Scientist: The target is a MutS-like N-terminal domain-containing protein from Bacteroidota: MGISEILSREAANTGSIILFKEGIFWRAYERSAFFFVSYIKAYRLTKRYFKNVGCEVVYCGFPHTALNELLANYSNKEVIREESMISIYSFEQVENDRFNDWKNGVSVVAKEEKIGYALPNVCGISRKEEVLQSIRSFRVVNSTPLECQQFLIEMQKQLDGAV
The starting minibinder, 89 residues long, is: HDSEYMRRKRRRLRRLYRRLRRVLRRMRGDPEMARAEAQLDTIDLDLVALMIDVDELEEAMEQVEEGQFKPKHVVQLMLEAEEKGRRAQ

A model of the two together, with the target as the first chain:
């Protein structure tokens, strides 16, 4: 099954995980990747541009020998297993805006990005990343103890409001 | 017939075997990982080389080294390839 067919199926995906067997790996794409890392295991996400479909695609994967251990706790879900495809039903639907925000926040997996590239105006920066950036830029040396306390109170409020 | 491709493949596989064994040795306190190390010590790499995709195995090994899943799952991939190689002979 080609990436174009996978993306068509995922665009219509309202609340299932579909895994495709690719070599020794099971892989989840797009909404299926969102559901997998949210509910089963928070694997590293990869986001890559695919020329033949003209867009970035987010996915994750794991070796097939890990499948049964990963699914051991999901006996209350309907699981349909085929030779090269597994479907897991049903998860709560995700709105398109929420999925797109999540996808936009996934970093492209680079081999090594050692240069501290500032992304102050990049859409999709999570609230946690915004707090970290604020902490790094706060000039403790030039601040009074009261100013530092007030800053930390504000950072804690932002973290408590993260959903 | 022993091609340059197969010689290079066997060399890469031996390096992956050593990397995997090193990770398992650090985990000997875990009975499952100790068992996986013992299984790895029995593997005939020549049989594995007949059936395994070394690029895929290397990707899986990198994920293990990043802590994404347990090394026993890579040992299981190699055991499966070994069994397939034995049946193909």
């Amino acid at each position: 099954m080609g990436i174009s067919e996978i993306l068509s199926r995922e665009a219509a995906n309202t609340g299932s995980i579909i895994l495709f067997k690719e070599g020794i790996f099971w892989r989840a794409y797009e909404r299926s990747a969102f559901f997998f890392v949210s509910y089963i295991k928070a694997y590293r996400l990869t986001k890559r541009y695919f020329k033949n479909v003209g867009c970035e695609v987010v996915y994750c994967g794991f070796p097939h020998t890990a499948l049964n251990e990963l699914l051991a706790n999901y006996s209350n879900k309907e699981v349909i297993r085929e030779e090269s495809m597994i479907s897991i039903y049903s998860f709560e639907q995700v709105e398109n805006d929420r999925f797109n925000d999540w996808k936009n926040g996934v970093s492209v997996v680079a081999k090594e990005e050692k240069i501290g590239y500032a992304l102050p105006n990049v859409c999709g920066i999570s609230r946690k990343e915004e707090v970290l950036q604020s902490i790094r830029s706060f000039r403790v040396v030039n601040s009074t103890p009261l100013e530092c306390q007030q800053f930390l109170i504000e950072m804690q409020k932002q973290l408590d409001g993260a959903v | 017939h022993d091609s340059e491709y197969m010689r290079r493949k066997r060399r890469r596989l031996r390096r992956l075997y050593r990397r995997l064994r090193r990770v398992l040795r650090r985990m000997r306190g875990d009975p499952e990982m100790a068992r996986a190390e013992a299984q790895l010590d029995t593997i005939d790499l020549d049989l594995v080389a007949l059936m395994i995709d070394v690029d895929e195995l290397e990707e899986a090994m990198e994920q293990v080294e990043e802590g994404q899943f347990k090394p026993k799952h890579v040992v299981q991939l190699m055991l499966e390839a070994e069994e397939k190689g034995r049946r193909a002979q």
Where do they meet?

Colleague: Mainly the binder's fourth and fifth helices and their connecting loop cover target I24, F25, Y43 and P63 to A66, with charged R27, R44 and E69 nearby. All structures and binding outcomes here are computational estimates, and none has been measured.

Scientist: The first candidate changes M to F at position 6 and Q to M at 63. M6 has no lasting contact, while Q63 hydrogen-bonds to target G61's backbone. Is it preferred?

Colleague: Yes, it is predicted to bind better and becomes the current lead. F6 rests against target F138, E147 and Q150, while M63 only brushes the target. Binder Y5 and K9 also engage target E154. The first helix probably gains an anchor, though neither replacement is tested alone.

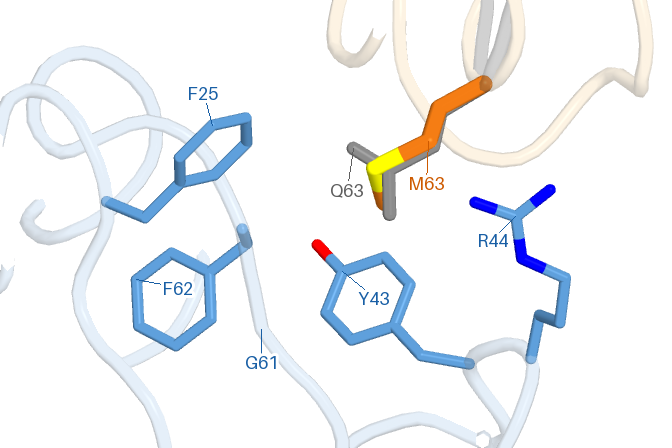
Q to M at 63 near target F25, Y43, R44, G61 and F62, the old binder overlaid on the new pose, with the old side chain gray, the new orange and target residues blue. In every panel, a dashed line is a polar contact in that particular model; the text counts only contacts that most of the models share.

Scientist: Should I prioritize I to V at 52 with A to R at 60? I52 grazes target Q150 and E154, and A60 lies against target F25.

Colleague: No, predicted binding falls sharply, and no reliable pose emerges. Arginine may be too bulky for alanine's space, but the valine could contribute.

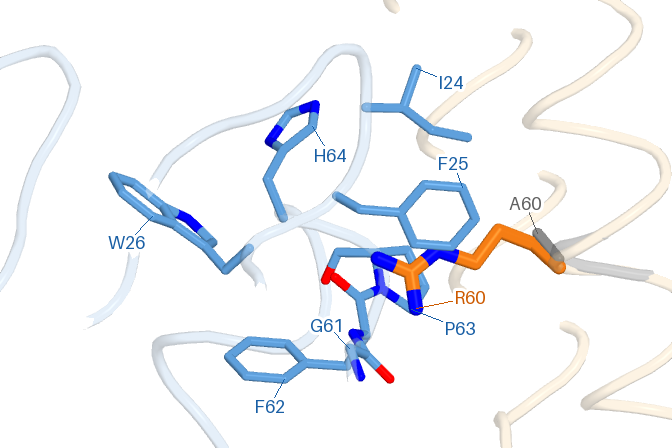
A to R at 60, overlaid on the earlier pose, near target I24, F25 and W26.

Scientist: Is L to W at 77 an upgrade? In the fifth helix, L77 nestles against target I24, H64 and T65.

Colleague: No, a large predicted downgrade. W77 keeps I24 and H64 but loses T65, suggesting that this spot needs leucine's particular fit.

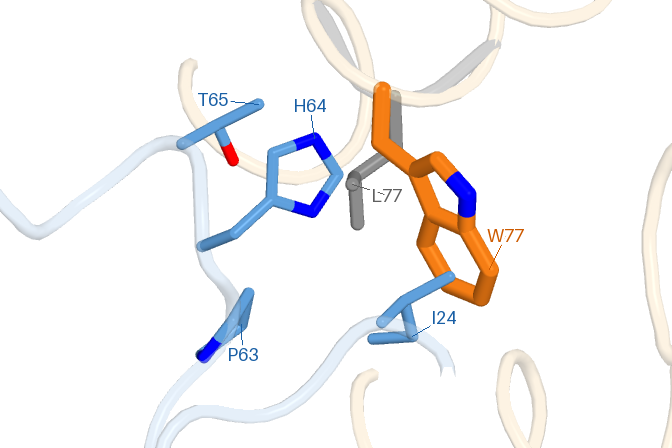
L to W at 77, with target I24, P63, H64 and T65.

Scientist: Could G to A at 85, late in that helix and clear of the target, boost binding?

Colleague: No, predicted binding stays level. Alanine generally suits helices, but it makes no lasting contact either.

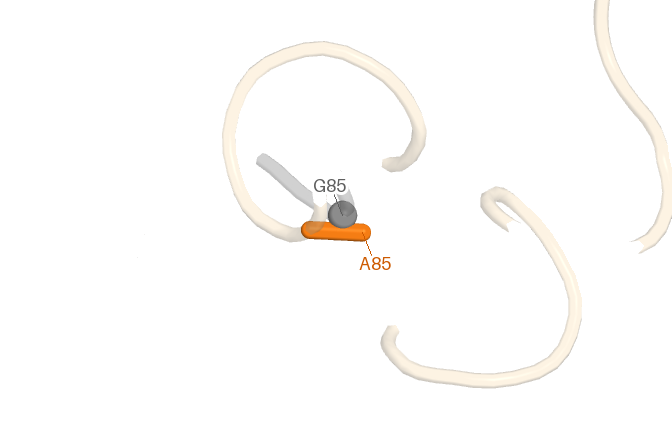
G to A at 85, with no target residue close enough to draw.

Scientist: Next is Q to I at 68 with L to Q at 77. Loop residue Q68 touches target Y43 and hydrogen-bonds to R44's backbone; L77 meets target I24, H64 and T65. Lower or higher binding?

Colleague: Far lower in the prediction, with no dependable pose. Isoleucine's side chain cannot hydrogen-bond, and glutamine makes a nonpolar contact polar. Either could be responsible.

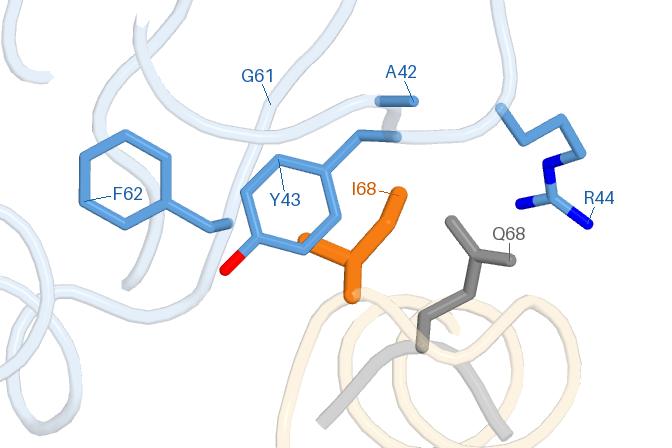
Q to I at 68, overlaid on the earlier pose, near target Y43 and R44.

Scientist: What's the verdict on E to I at 59 with H to D at 73? E59 touches target F25 and salt-bridges R27. H73 contacts target T65 and A66, hydrogen-bonding to T65 and E69.

Colleague: Neutral, with predicted binding about unchanged. I59 keeps F25, and D73 keeps the backbone bond to T65 but puts negative charge near target E69. New packing by binder I52 and M63 may offset the losses.

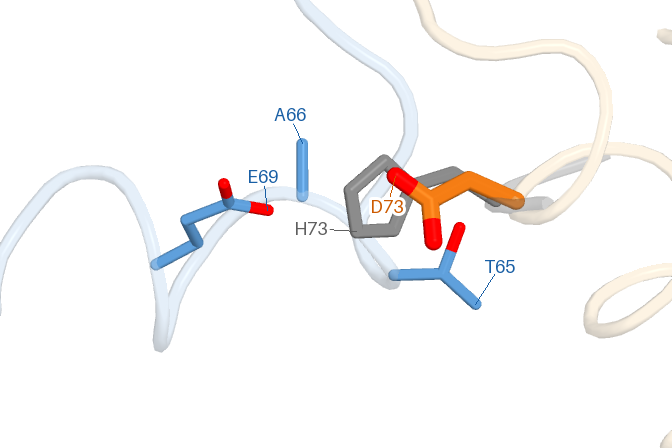
H to D at 73, with target T65, A66 and E69.

Scientist: Would D to E at 41, in the second helix and off the interface, be preferred over the current lead?

Colleague: No, neither is predicted to bind better. The longer acid still finds no partner.

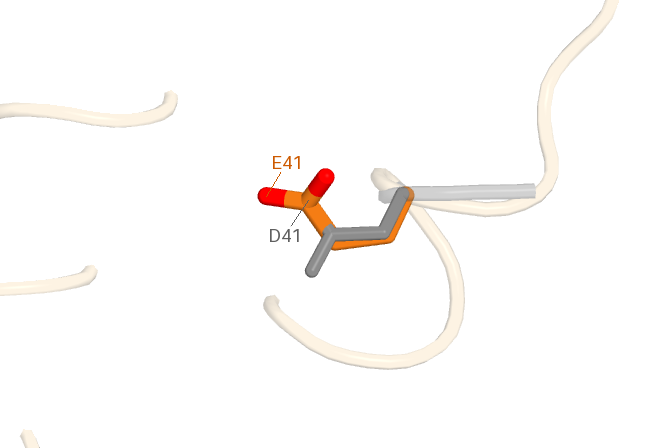
D to E at 41, with no target residue in range.

Scientist: Should I prioritize K to N at 72 with L to Q at 77? K72 skims target E69, and L77 still sits against target I24, H64 and T65.

Colleague: No, expected binding drops steeply. N72 loses contact, while Q77 hydrogen-bonds to target H64, T65 and I24's backbone. Those bonds may not repay the cost of burying a polar group. Glutamine is never tested alone here, but every candidate replacing L77 fares much worse.

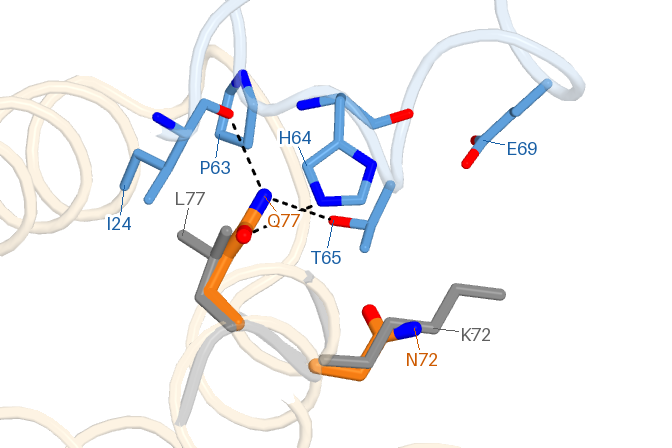
L to Q at 77 and K to N at 72, with target I24, H64, T65 and E69.

Scientist: Is Y to E at 5 an upgrade? Y5 leans on target F138 and F151 and hydrogen-bonds to E154.

Colleague: No, a predicted downgrade. E5 makes no lasting contact, the pose shifts, and binder F6 and K9 lose contacts too. The ring probably holds the first helix on a patch whose aromatic and acidic residues suit glutamate poorly.

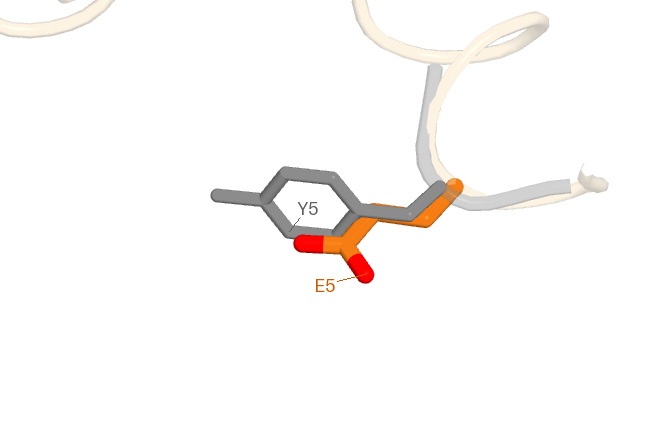
Y to E at 5, the old binder overlaid on the new pose, with no target residue in range.

Scientist: Could E to I at 56 with Q to V at 76 boost binding? E56 lies along target G23 to F25, hydrogen-bonds to I24's backbone and salt-bridges K157. Q76 touches target T65.

Colleague: No, the pair is predicted to reduce binding greatly. I56 keeps I24 and F25 but loses both polar links, while V76 retains T65. I suspect those links, although two helix-unfriendly, beta-branched residues could also matter.

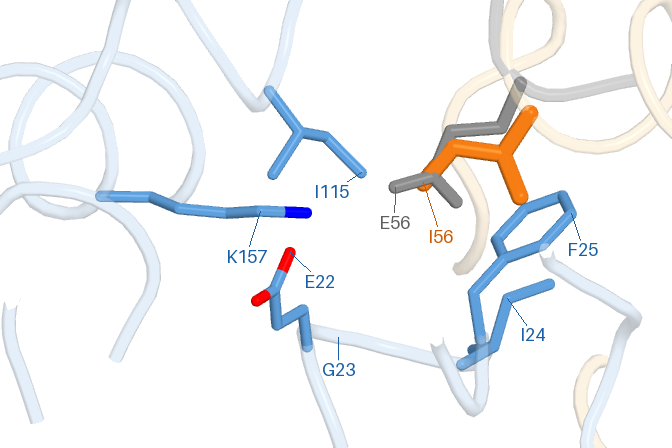
E to I at 56, with target G23, I24, F25 and K157.

Scientist: Is binding lower or higher after M to D at 63? M63 lightly touches target F25, Y43, R44, G61 and F62.

Colleague: Essentially the same in the model. D63 salt-bridges target R44 and K111, but exposed charge pairs compete with water, which may limit their value.

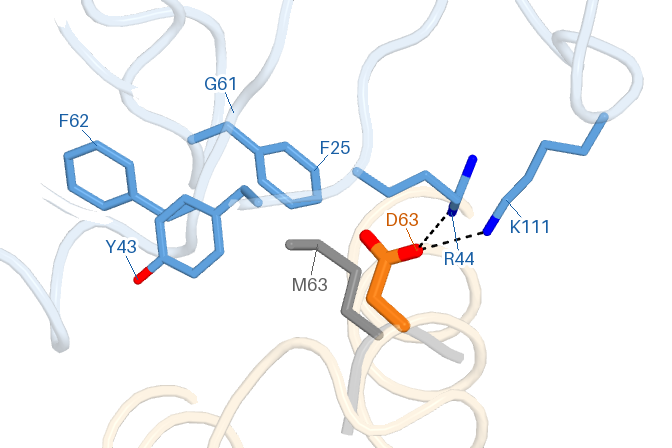
M to D at 63, with target Y43, R44 and K111.

Scientist: And the verdict on L to V at 57, where leucine just reaches target I24?

Colleague: Neutral for predicted binding. Valine grazes I24 too, so little seems to depend on this contact.

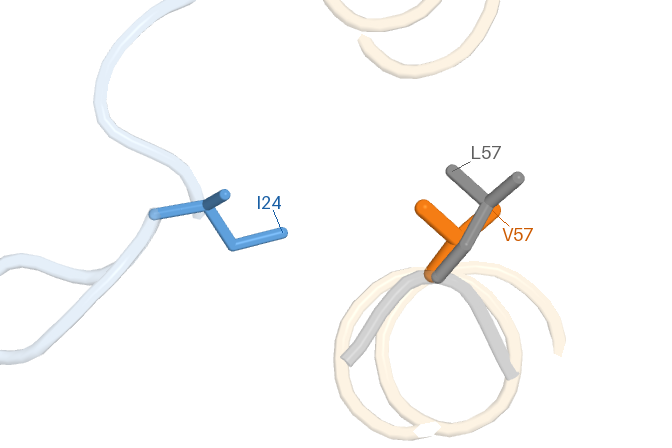
L to V at 57, beside target I24.

Scientist: Would E to I at 62, a fourth-helix position without lasting contact, be preferred?

Colleague: No, the two are predicted to bind about equally. Isoleucine doesn't engage the target either.

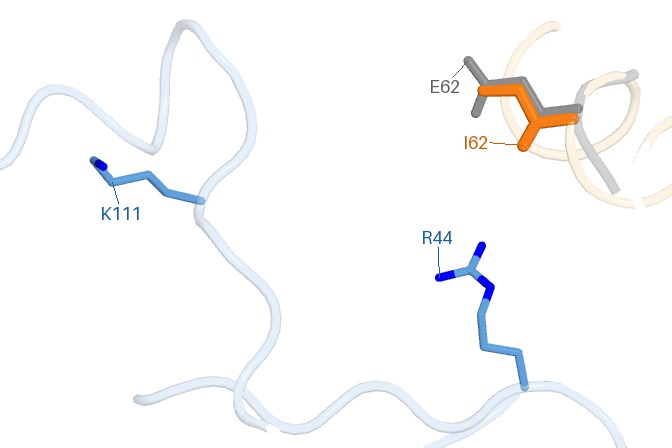
E to I at 62, with target R44 and K111.

Scientist: Should I prioritize F to I at 69? This loop phenylalanine rests on target P63.

Colleague: Yes, predicted binding rises, and this becomes the current lead. I69 touches both target Y43 and P63, while binder M63 gains target F62 and L77 gains target P63. The smaller, branched side chain may let this region settle closer.

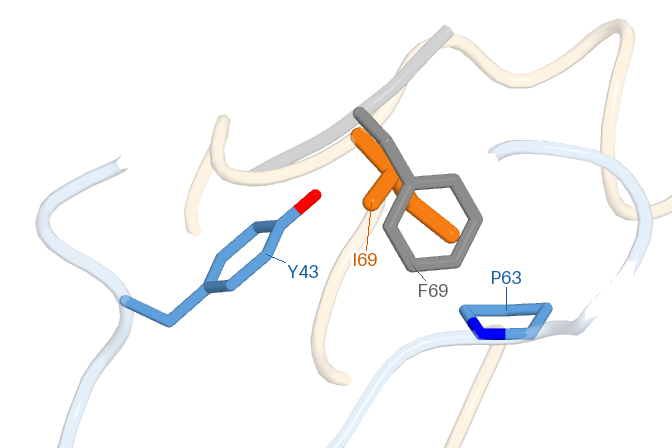
F to I at 69, with target Y43 and P63.

Scientist: Is E to Y at 59 an upgrade? E59 still touches target F25 and pairs with R27.

Colleague: More of a predicted sidegrade. Y59 keeps F25 and reaches target G116 through P120, while binder E56 picks up R27. Contacts lost elsewhere, including binder Q68's hydrogen bond, may cancel the gain.

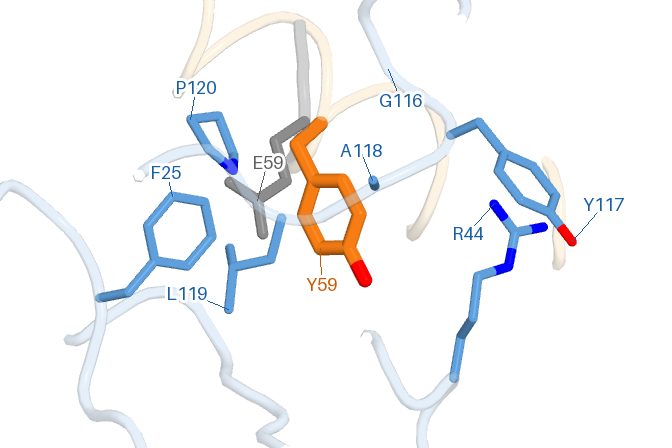
E to Y at 59, with target F25 and G116 through P120.

Scientist: Could L to S at 50 with H to I at 73 boost binding? Third-helix L50 touches target E147; H73 contacts target T65, A66 and E69.

Colleague: No, binding is expected to stay level. S50 only brushes target Q150. I73 lies against target P63, T65 and A66 and keeps the backbone bond to T65. As with aspartate, that bond survives, perhaps explaining the tolerance.

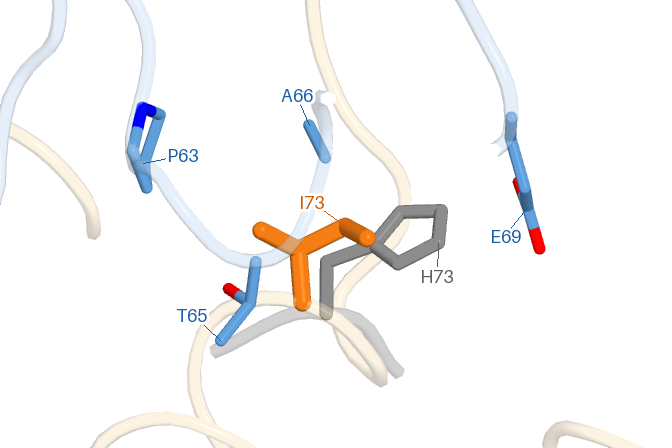
H to I at 73, with target P63, T65, A66 and E69.

Scientist: What about K to Y at 9 with I to Q at 52? K9 salt-bridges target E154, and I52 skims target Q150 and E154. Lower or higher?

Colleague: Neither, by the prediction. Y9 has no lasting contact and Q52 grazes target I24. Binder K9's salt bridge and Y5's hydrogen bond both vanish, so they appear dispensable.

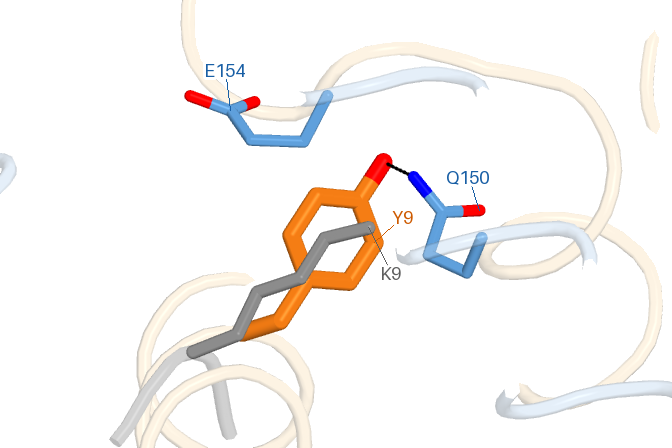
K to Y at 9, with target Q150 and E154.

Scientist: Which design is best overall?

Colleague: The one carrying M to F at 6, Q to M at 63 and F to I at 69. It has a confidently modelled interface and is predicted to bind far better than the start: HDSEYFRRKRRRLRRLYRRLRRVLRRMRGDPEMARAEAQLDTIDLDLVALMIDVDELEEAMEMVEEGQIKPKHVVQLMLEAEEKGRRAQ

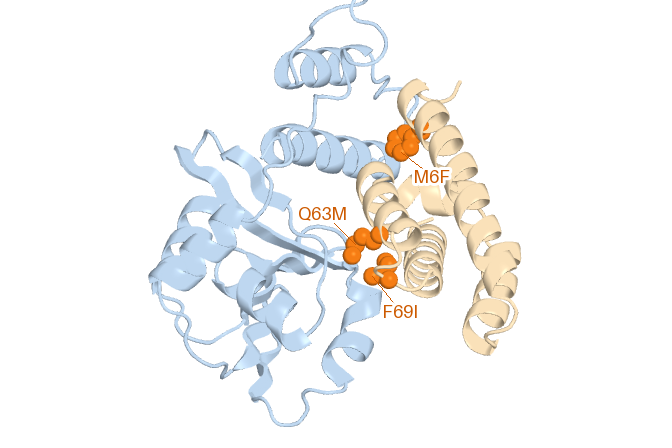
The final complex, with the target pale blue, the binder pale orange and the changed side chains as orange spheres.

Scientist: So what does this target want?

Colleague: The predictions favor well-fitted nonpolar side chains: binder L77 against target I24 and P63 to T65, and I69 against target Y43 and P63. They also favor aromatic Y5, and probably F6, near target F138. With less certainty, because the replacements came in pairs, they favor keeping E56 and Q68 for their hydrogen bonds to the target's backbone, and a small residue at 60 beside target F25. Binder positions 59, 63 and 73 tolerate varied chemistry. Avoid bulky or polar residues at 77 and an acid at 5, and don't assume that extra salt bridges or contacts will raise predicted affinity.